# Mutating a nanobody against an Asp23/Gls24 family protein

The target was a bacterial Asp23/Gls24 family envelope stress response protein.

Target sequence: MSMDFIVSDQAIIQIIGDTLKEFEEIEGLGSDFAKEFIDIFDREEVKRGIKIKRENGKIFIDLLLRVYYLSEISKIAKTIRERVEENLEKLTNCKLEEINIYVIDVKDKSET

Starting nanobody, numbered sequentially rather than by an antibody scheme: EVQLVESGGGLVQAGGSLRLSCVASGITLDGRLMAWYRQPPGNERDWVATILKDLTVYADSVKGRFTVSRDNAKNTLYLQMNSLEPEDTATYYCWDNFKNIWGQGTLVTVSS

Co-folded model of the target and the binder:
Amino acid sequence: MSMDFIVSDQAIIQIIGDTLKEFEEIEGLGSDFAKEFIDIFDREEVKRGIKIKRENGKIFIDLLLRVYYLSEISKIAKTIRERVEENLEKLTNCKLEEINIYVIDVKDKSET
Amino acid sequence: EVQLVESGGGLVQAGGSLRLSCVASGITLDGRLMAWYRQPPGNERDWVATILKDLTVYADSVKGRFTVSRDNAKNTLYLQMNSLEPEDTATYYCWDNFKNIWGQGTLVTVSS
Repeated sequence: MSMDFIVSDQAIIQIIGDTLKEFEEIEGLGSDFAKEFIDIFDREEVKRGIKIKRENGKIFIDLLLRVYYLSEISKIAKTIRERVEENLEKLTNCKLEEINIYVIDVKDKSET
Repeated sequence: EVQLVESGGGLVQAGGSLRLSCVASGITLDGRLMAWYRQPPGNERDWVATILKDLTVYADSVKGRFTVSRDNAKNTLYLQMNSLEPEDTATYYCWDNFKNIWGQGTLVTVSS
């Protein structure tokens, strides 16, 4: 069908990273210090802040985010899913089946 | 199976207090981003408060009157509501960011 069904994790990570720049609330991805998540994510996934799973041509993504302040997270998560899904489908022709957004830390803007 | 169950709602006079509980099963609440939301009758769901680790933030409408706390030994999230007003009448939900799970809700009615 399409020659672009083989999309690298690196391409997906790049698209997600660029998409997240649209959100002023997001300081970054991942953490060296997220010990409370090691039962769910391995060390590389926590450090990178992205977990990608592929099943039957469908993509499942978990994002570990750092934010500048706590707020109504469910609303931000909905918008992030919509934008990530749109960009992934446009640029890679892959269907995003599920995206989970986990806020793992708050980064004070005064430290930037 | 992961489940959140709210309780503690009821009828209270304006100026009164209530404490809501959200008991989790199938997950451990320690360290997770959790939130309280409320849905007034006939309206959309509104954000009330967020907790991550020991950090808390509140919507302006409840700041100074509501307090979120967590009891890790009981795997329970609390919402202490003081100085209740008729405008606080709503079904209150707890939310777990990590699993994107909502409880069934508990109704709070504040009468004048």

All structures and binding outcomes here were predicted by computer, and none was measured in an experiment.

## Trial 1: Leu33→Val/Trp95→Tyr/Phe98→Leu

In the starting binder, Leu33 rested against the target's Ile73 and Val103, Trp95 against its Ile73 and Ser74, and Phe98 against its Tyr102. The binder with Leu33→Val/Trp95→Tyr/Phe98→Leu was a weaker predicted hit than the start.

It could not be placed reliably on the target. Shrinking three hydrophobic side chains may have loosened the fit, though no single mutation could be blamed.

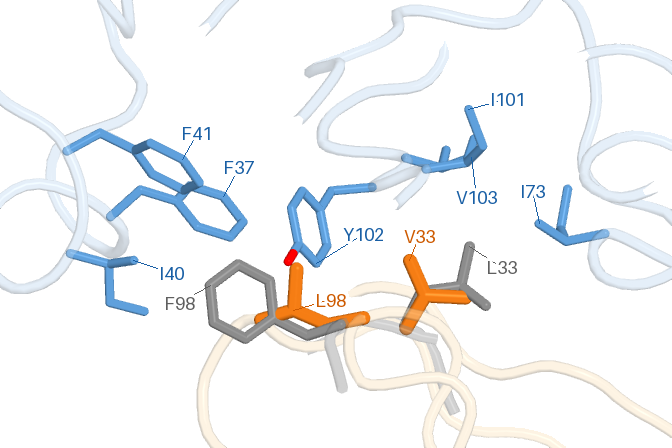
Phe98→Leu and Leu33→Val overlaid on the earlier pose, with old side chains in gray, new ones in orange and target residues, including Ile73, Tyr102 and Val103, in blue. These views use one predicted model apiece and draw its polar contacts as dashes; a bond that most other predictions lack is treated as absent in the text.

## Trial 2: Phe98→Ser

Phe98→Ser replaced the ring that met the target's Tyr102 from the binder's third binding loop, CDR3. The binder bearing it was predicted to engage the target less tightly than the start.

No dependable bound structure emerged. A small, polar serine probably could not make up for the lost nonpolar surface.

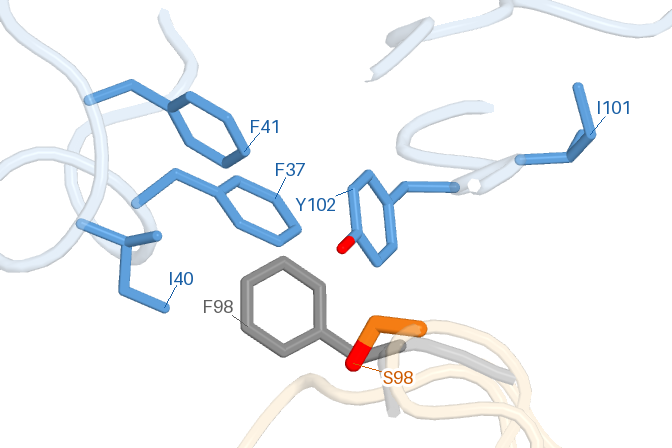
Phe98→Ser overlaid on the earlier pose, near target residues Phe37, Ile101 and Tyr102.

## Trial 3: Thr50→Tyr/Val57→Met/Trp95→Thr

The binder's Thr50 and Val57, in CDR2, both touched target Leu70, and Thr50 hydrogen-bonded to the backbone of target Ser71. Binder Trp95 lay against the target's helix at Ile73 and Ser74. The predicted effect of Thr50→Tyr/Val57→Met/Trp95→Thr was to weaken binding.

The variant's position was uncertain. Crowding around target Leu70 and lost coverage of the helix were both plausible causes.

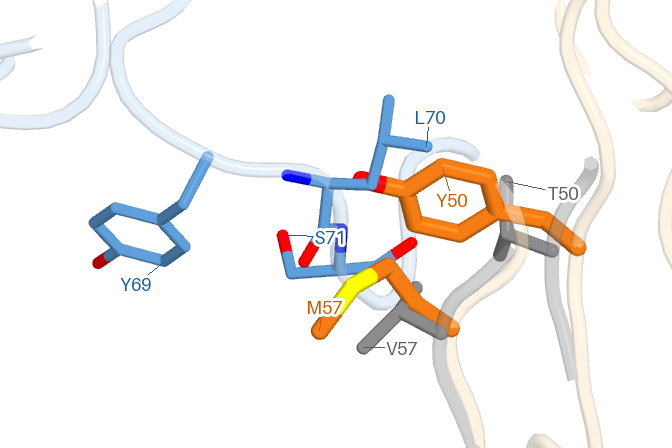
Val57→Met and Thr50→Tyr overlaid on the earlier pose, beside target residues Tyr69, Leu70 and Ser71.

## Trial 4: Asn97→Phe

The binder's Asn97, in CDR3, hydrogen-bonded to the target's backbone at Ile101 and Val103. With Asn97→Phe, the binder was a weaker predicted hit than the start, which remained the best design so far.

No convincing pose was found. A phenylalanine side chain cannot form those bonds, so it was probably a poor partner for the strand's polar backbone.

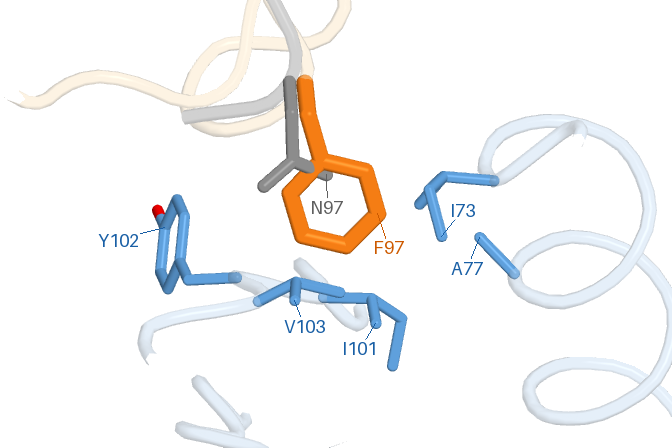
Asn97→Phe overlaid on the earlier pose, among target residues Ile73, Ala77, Ile101 and Val103.

## Trial 5: Phe98→Val

Phe98→Val put a short, branched side chain where the binder's ring had touched target Tyr102. This binder was predicted to engage the target far more tightly than the start, and it became the best design so far.

Val98 sat against the target's Asn100 and Tyr102, while its backbone hydrogen-bonded to target Arg81 and to the backbone of target Ile101. The backbone of binder Asn97 also reached Arg81, and binder Lys53 settled against target Glu36. In exchange, Asn97 lost its bond to target Val103, and binder Leu52 left target Asp105.

Valine favors an extended backbone, which probably helped CDR3 pair with the target's strand. Unlike serine, it also kept a nonpolar surface there.

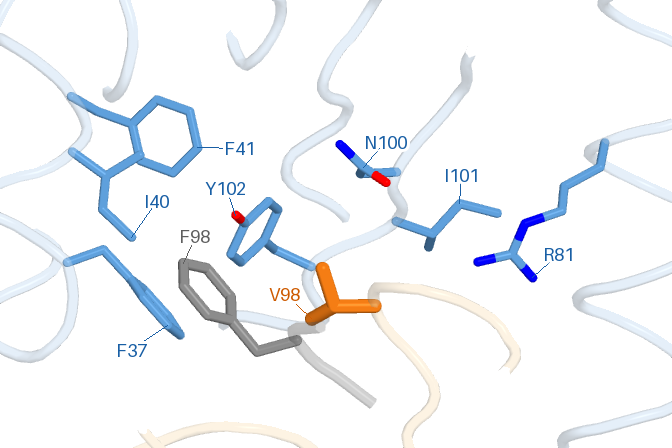
Phe98→Val with target residues Arg81, Asn100, Ile101 and Tyr102.

## Trial 6: Leu52→Trp

In CDR2, the binder's Leu52 nestled against the target's Leu70 and Val103. The computed effect of Leu52→Trp was to weaken binding relative to the Val98 design.

Tryptophan kept those partners, added the target's Ile104, Asp105 and Val106, and hydrogen-bonded to the backbone of Val103. Binder Leu33 gained a contact, but binder Trp47, Thr50 and Lys53 each lost an interaction. The bulky ring may have made room for itself at its neighbors' expense.

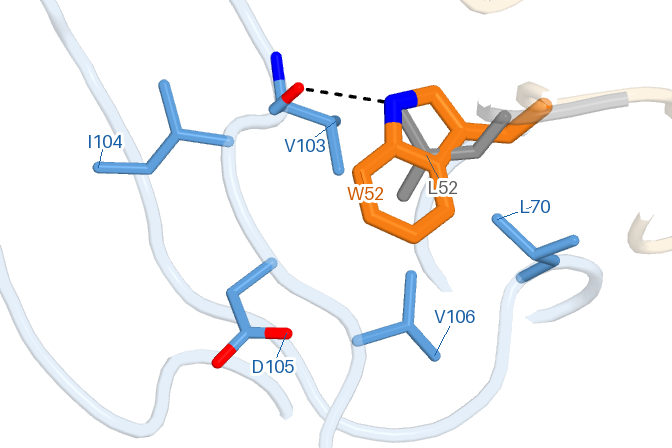
Leu52→Trp with target Leu70 and the stretch from Val103 to Val106.

## Trial 7: Asp30→Ser/Leu52→Phe/Val98→Ser

The binder's Asp30, in CDR1, grazed target Glu36 and Phe37, its Leu52 met target Leu70 and Val103, and its Val98 paired with the target's strand. The binder with Asp30→Ser/Leu52→Phe/Val98→Ser was a far weaker predicted hit than the best design so far.

It had no trustworthy pose. Earlier trials cast suspicion on both the ring at 52 and the serine at 98, without separating them here.

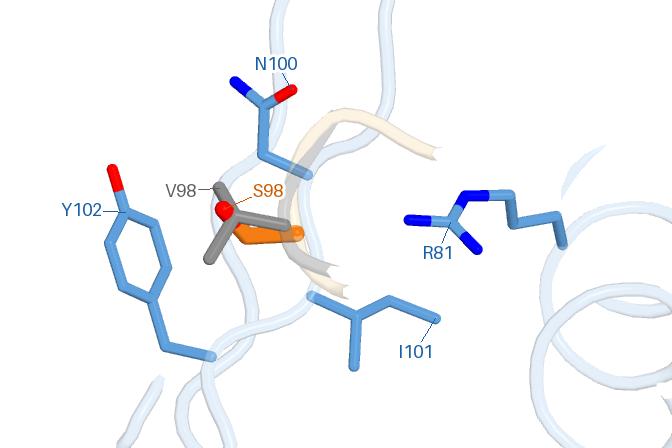
Val98→Ser overlaid on the earlier pose, with target residues Arg81, Asn100, Ile101 and Tyr102.

## Trial 8: Asp30→Lys/Gly31→Leu/Leu55→Lys

The binder's Asp30 and Gly31 only brushed the target around Glu36 and Phe37, while its Leu55 leaned on target Val106. The binder bearing Asp30→Lys/Gly31→Leu/Leu55→Lys was predicted to engage about as tightly as the best design so far, and the mutations were not kept.

Leu31 made real contact with Glu36 and Phe37, but Lys30 found no steady partner and Lys55 only skimmed target Leu70 and Val106. Binder Trp47, Thr50 and Lys99 also lost interactions. Gains and losses may have cancelled out.

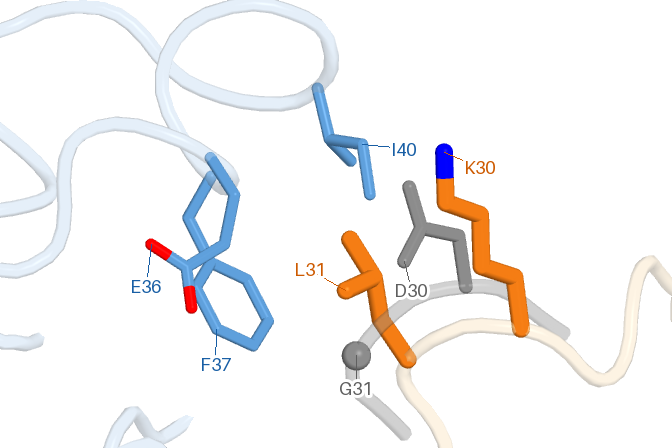
Gly31→Leu and Asp30→Lys near target residues Glu36, Phe37 and Ile40.

## Trial 9: Asp30→Asn/Leu52→Phe/Lys99→Ser

The binder's Lys99 formed a salt bridge with target Glu98 and touched target Asn100. Asp30→Asn/Leu52→Phe/Lys99→Ser changed it together with the peripheral Asp30 and with Leu52, the partner of target Leu70 and Val103. The predicted effect was to weaken binding.

Ser99 made no lasting contact, and Asn30 only grazed target Glu36. Phe52 reached along to target Val106, but the CDR3 backbone lost its bonds to target Arg81. Removing the charge pair and enlarging residue 52 could both have contributed.

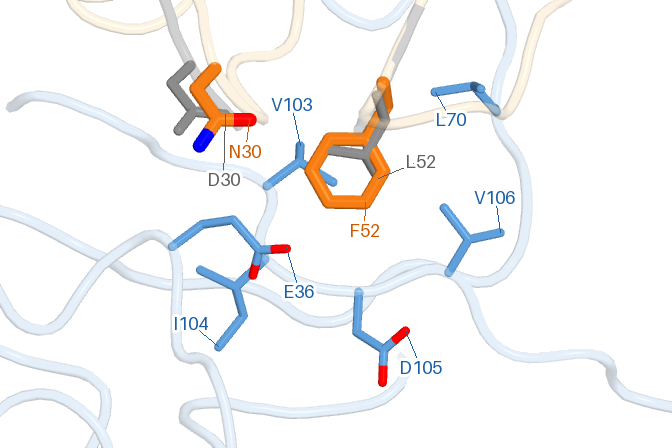
Leu52→Phe and Asp30→Asn with target residues Glu36, Leu70 and Val103 to Val106.

## Trial 10: Leu52→Phe/Leu55→Val/Val98→Ile

Binder Leu52 touched target Leu70 and Val103, binder Leu55 touched target Val106, and binder Val98 lay along the target's strand. With Leu52→Phe/Leu55→Val/Val98→Ile, the binder was a far weaker predicted hit than the best design so far.

Ile98 preserved valine's interactions, Phe52 added target Ile104 through Val106, and Val55 shifted to target Leu70. These contacts did not explain so large a drop.

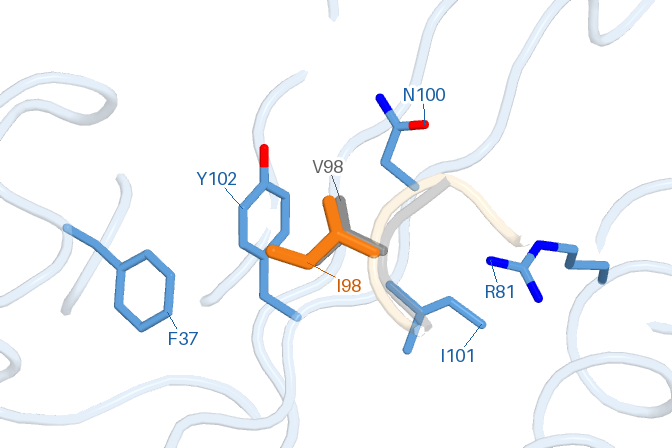
Val98→Ile with target residues Arg81, Asn100, Ile101 and Tyr102.

## Trial 11: Arg32→Lys/Leu33→Ile/Val57→Ala

The binder's Arg32 lightly touched target Phe37 and Tyr102, its Leu33 sat on target Ile73 and Val103, and its Val57 met target Leu70. The binder bearing Arg32→Lys/Leu33→Ile/Val57→Ala was predicted to engage far less tightly than the best design so far.

Its contacts could not be assigned with confidence. Isoleucine branches closer to the backbone than leucine, and alanine has less reach than valine, so either might have disturbed the hydrophobic fit.

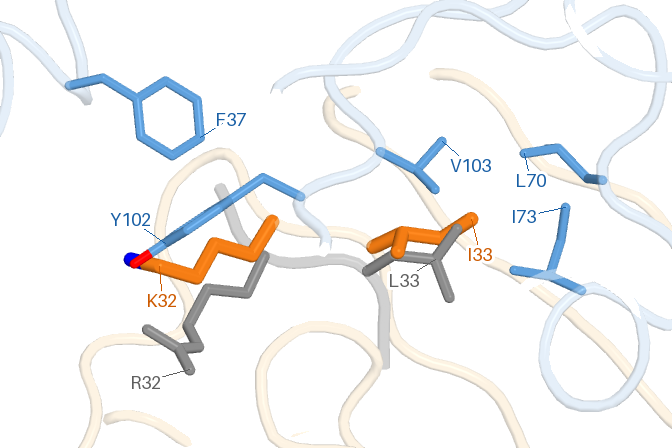
Leu33→Ile and Arg32→Lys with target residues Phe37, Ile73, Tyr102 and Val103.

## Trial 12: Gly31→Arg/Leu33→Tyr/Leu52→Gly

The binder's Leu33 and Leu52 together covered the target's Leu70, Ile73 and Val103, while its Gly31 skirted target Glu36, Phe37 and Val103. The modelled effect of Gly31→Arg/Leu33→Tyr/Leu52→Gly was to weaken binding greatly.

No clear binding arrangement resulted. Tyrosine may have crowded one side of the hydrophobic patch while glycine left the other bare, and arginine added bulk nearby.

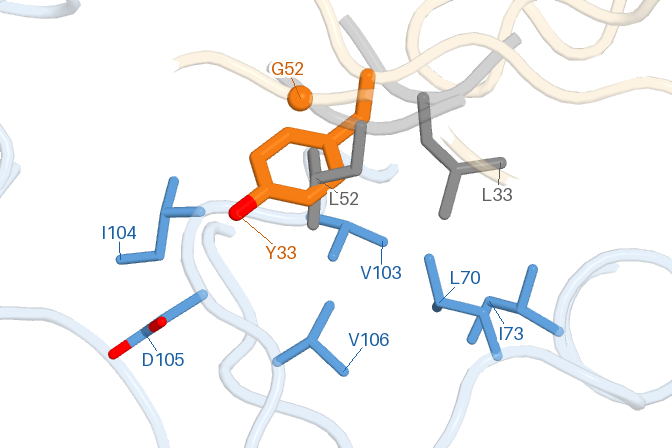
Leu33→Tyr and Leu52→Gly with target residues Leu70, Ile73 and Val103 to Val106.

## Trial 13: Asp30→Ser/Asp54→Ser/Asn100→Asp

The binder's Asp30 brushed target Glu36 and Phe37, its Asp54 had no stable target contact, and its own Asn100 rested on target Arg81. The binder with Asp30→Ser/Asp54→Ser/Asn100→Asp was a stronger predicted hit, and these mutations joined Val98 in the best design so far.

Contacts at the mutated positions stayed much the same, while binder Leu55 gained target Leu70. Charge offered a possible explanation: Asp100 put a negative group near the positive Arg81, although no salt bridge appeared, and the serines may have eased repulsion from acidic target residues. No mutation could be credited alone.

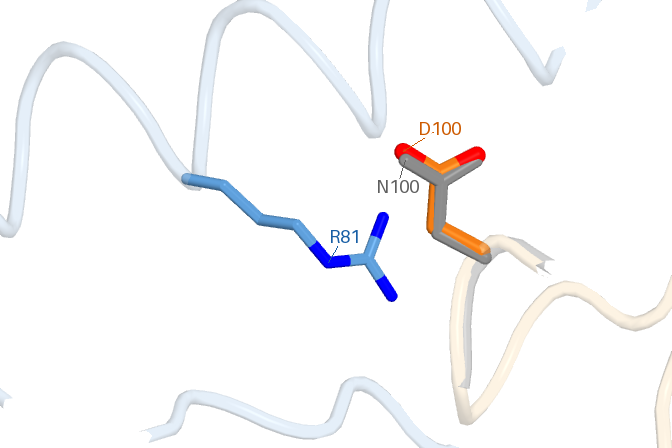
The binder's Asn100→Asp beside target Arg81.

## Trial 14: Leu55→Ala/Val98→Ser/Asp100→Asn

The binder's Leu55 now spanned target Leu70 and Val106, its Val98 paired with target Ile101, and its Asp100 touched target Arg81. The binder bearing Leu55→Ala/Val98→Ser/Asp100→Asn was predicted to engage far less tightly than the best design so far.

Ala55 scarcely reached Leu70, and the restored Asn100 had no steady partner. Ser98 kept only target Tyr102 and lost its backbone bonds, while binder Asn97 switched from target Ile101 to Val103. Both loops appeared to have loosened.

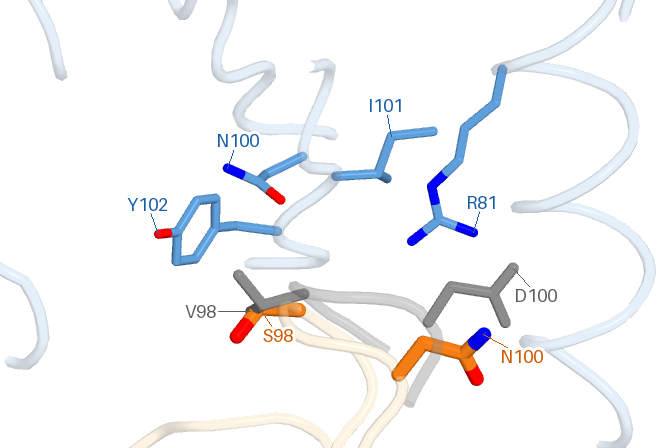
Val98→Ser and Asp100→Asn with the target's Arg81, Asn100, Ile101 and Tyr102.

## Trial 15: Leu52→Trp

Leu52→Trp was tried on the updated binder, where the leucine still met target Leu70 and Val103. Its predicted effect was to weaken binding sharply.

Tryptophan again bonded to the backbone of target Val103 and spread along to Val106, but this time it left Leu70. Binder Lys53 also lost its hydrogen bond to the backbone of target Ile104. As in trial 6, the ring seemed too large to leave the surrounding interactions intact.

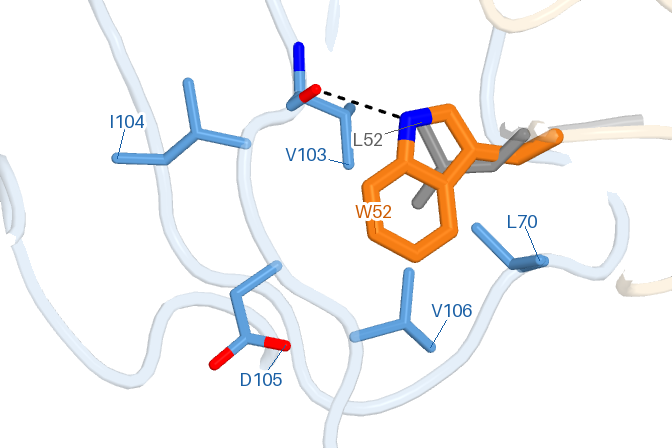
Leu52→Trp with target residues Leu70, Val103, Ile104, Asp105 and Val106.

## Trial 16: Leu52→Phe/Val98→Ser/Asp100→Asn

Leu52→Phe/Val98→Ser/Asp100→Asn altered the binder residues facing, respectively, the target's Leu70 and Val103, its strand around Ile101, and its Arg81. This binder was a far weaker predicted hit than the best design so far.

Phe52 touched more of the target and binder Asn100 stayed on Arg81, but Ser98 lacked valine's backbone bonds. Binder Leu55, Asn97 and Lys99 lost interactions too. Poorer strand pairing was a likely contributor.

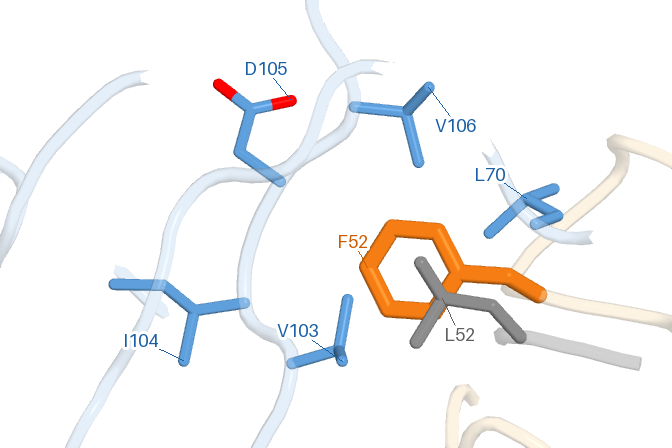
Leu52→Phe beside target Leu70 and Val103 to Val106.

## Trial 17: Trp95→Val

The binder's Trp95 covered Ile73, Ser74 and Ala77 on the target's helix. The binder bearing Trp95→Val was predicted to engage far less tightly than the best design so far.

Valine hardly reached Ser74. Binder Tyr37 lost its hydrogen bonds to that serine, and binder Asn97 lost its bond to target Ile101. The broad ring probably both filled the space against the helix and kept nearby polar groups aligned.

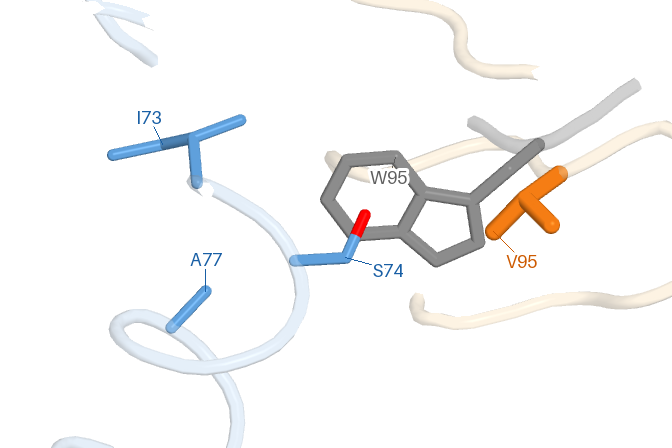
Trp95→Val facing target residues Ile73, Ser74 and Ala77.

## Trial 18: Leu33→Asp

Leu33→Asp placed a negative charge where the binder's leucine had touched target Ile73 and Val103. Its computed effect was to weaken binding greatly.

The variant had no reliable placement. Burying a carboxylate strips away its water, and these nonpolar target side chains probably offered nothing in return.

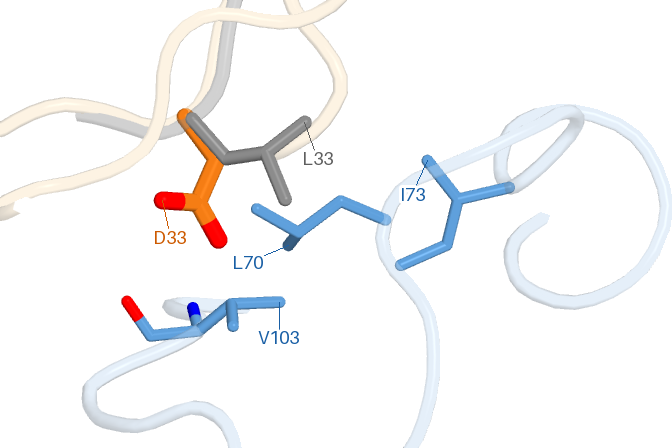
Leu33→Asp overlaid on the earlier pose, with target residues Leu70, Ile73 and Val103.

## Trial 19: Ser30→Asp/Leu52→Phe/Val98→Ser

The binder's Ser30 grazed target Glu36 and Phe37, its Leu52 met target Leu70 and Val103, and its Val98 bonded to target Arg81 and Ile101. With Ser30→Asp/Leu52→Phe/Val98→Ser, the binder was a far weaker predicted hit than the best design so far.

Asp30 remained peripheral, Phe52 extended to target Val106, and Ser98 retained only target Tyr102. Binder Lys53 and Leu55 lost interactions, and binder Lys99 lost its salt bridge. Disruption in both CDR2 and CDR3 probably outweighed the ring's added contacts.

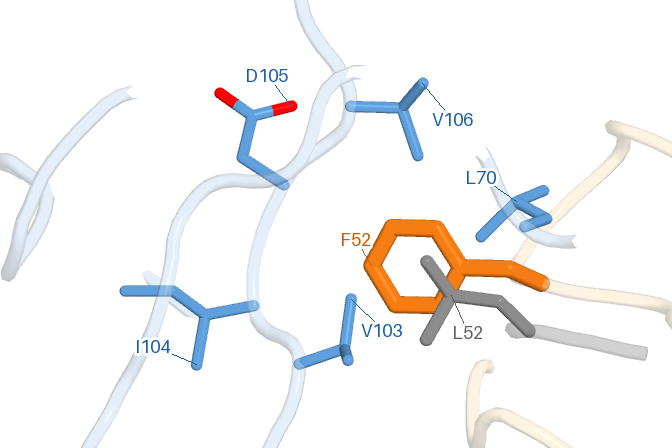
Leu52→Phe with target residues Leu70 and Val103 to Val106.

## The best design

The best design overall came from trial 13 and carried Asp30→Ser/Asp54→Ser/Phe98→Val/Asn100→Asp. It was predicted to bind far better than the start, with moderate confidence in the modelled interface.

Final sequence: EVQLVESGGGLVQAGGSLRLSCVASGITLSGRLMAWYRQPPGNERDWVATILKSLTVYADSVKGRFTVSRDNAKNTLYLQMNSLEPEDTATYYCWDNVKDIWGQGTLVTVSS

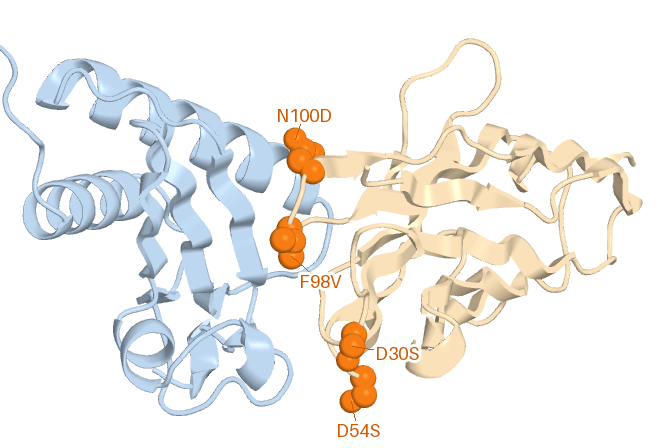
The final complex, with the target in pale blue, the binder in pale orange and the side chains that differ from the start as orange spheres.

## What this target wants from a binder

The predictions favored a CDR3 that paired with the target's strand at Ile101. A compact, nonpolar valine at binder position 98 gave the only gain traceable to a single mutation, and the polar Asn97 beside it bonded to the same backbone. Complementary charges accompanied this pairing, with binder Lys99 at target Glu98 and binder Asp100 near target Arg81, though neither was tested alone.

They also favored closely fitted hydrophobic side chains over the target's Leu70, Ile73, Val103 and Val106, supplied by binder Leu33, Leu52, Leu55 and Val57. The target's helix suited the large Trp95 of the binder, supported by hydrogen bonds from its framework Tyr37. Binder Thr50 and Lys53 added polar contacts, while the peripheral positions 30 and 54 accepted serine.

The changes to avoid in the binder, by these predictions, were a negative charge at 33, a small side chain at 95, phenylalanine at 97, serine at 98 and an aromatic ring at 52. That ring often touched more of the target than leucine did, yet every design carrying one was predicted to bind less well.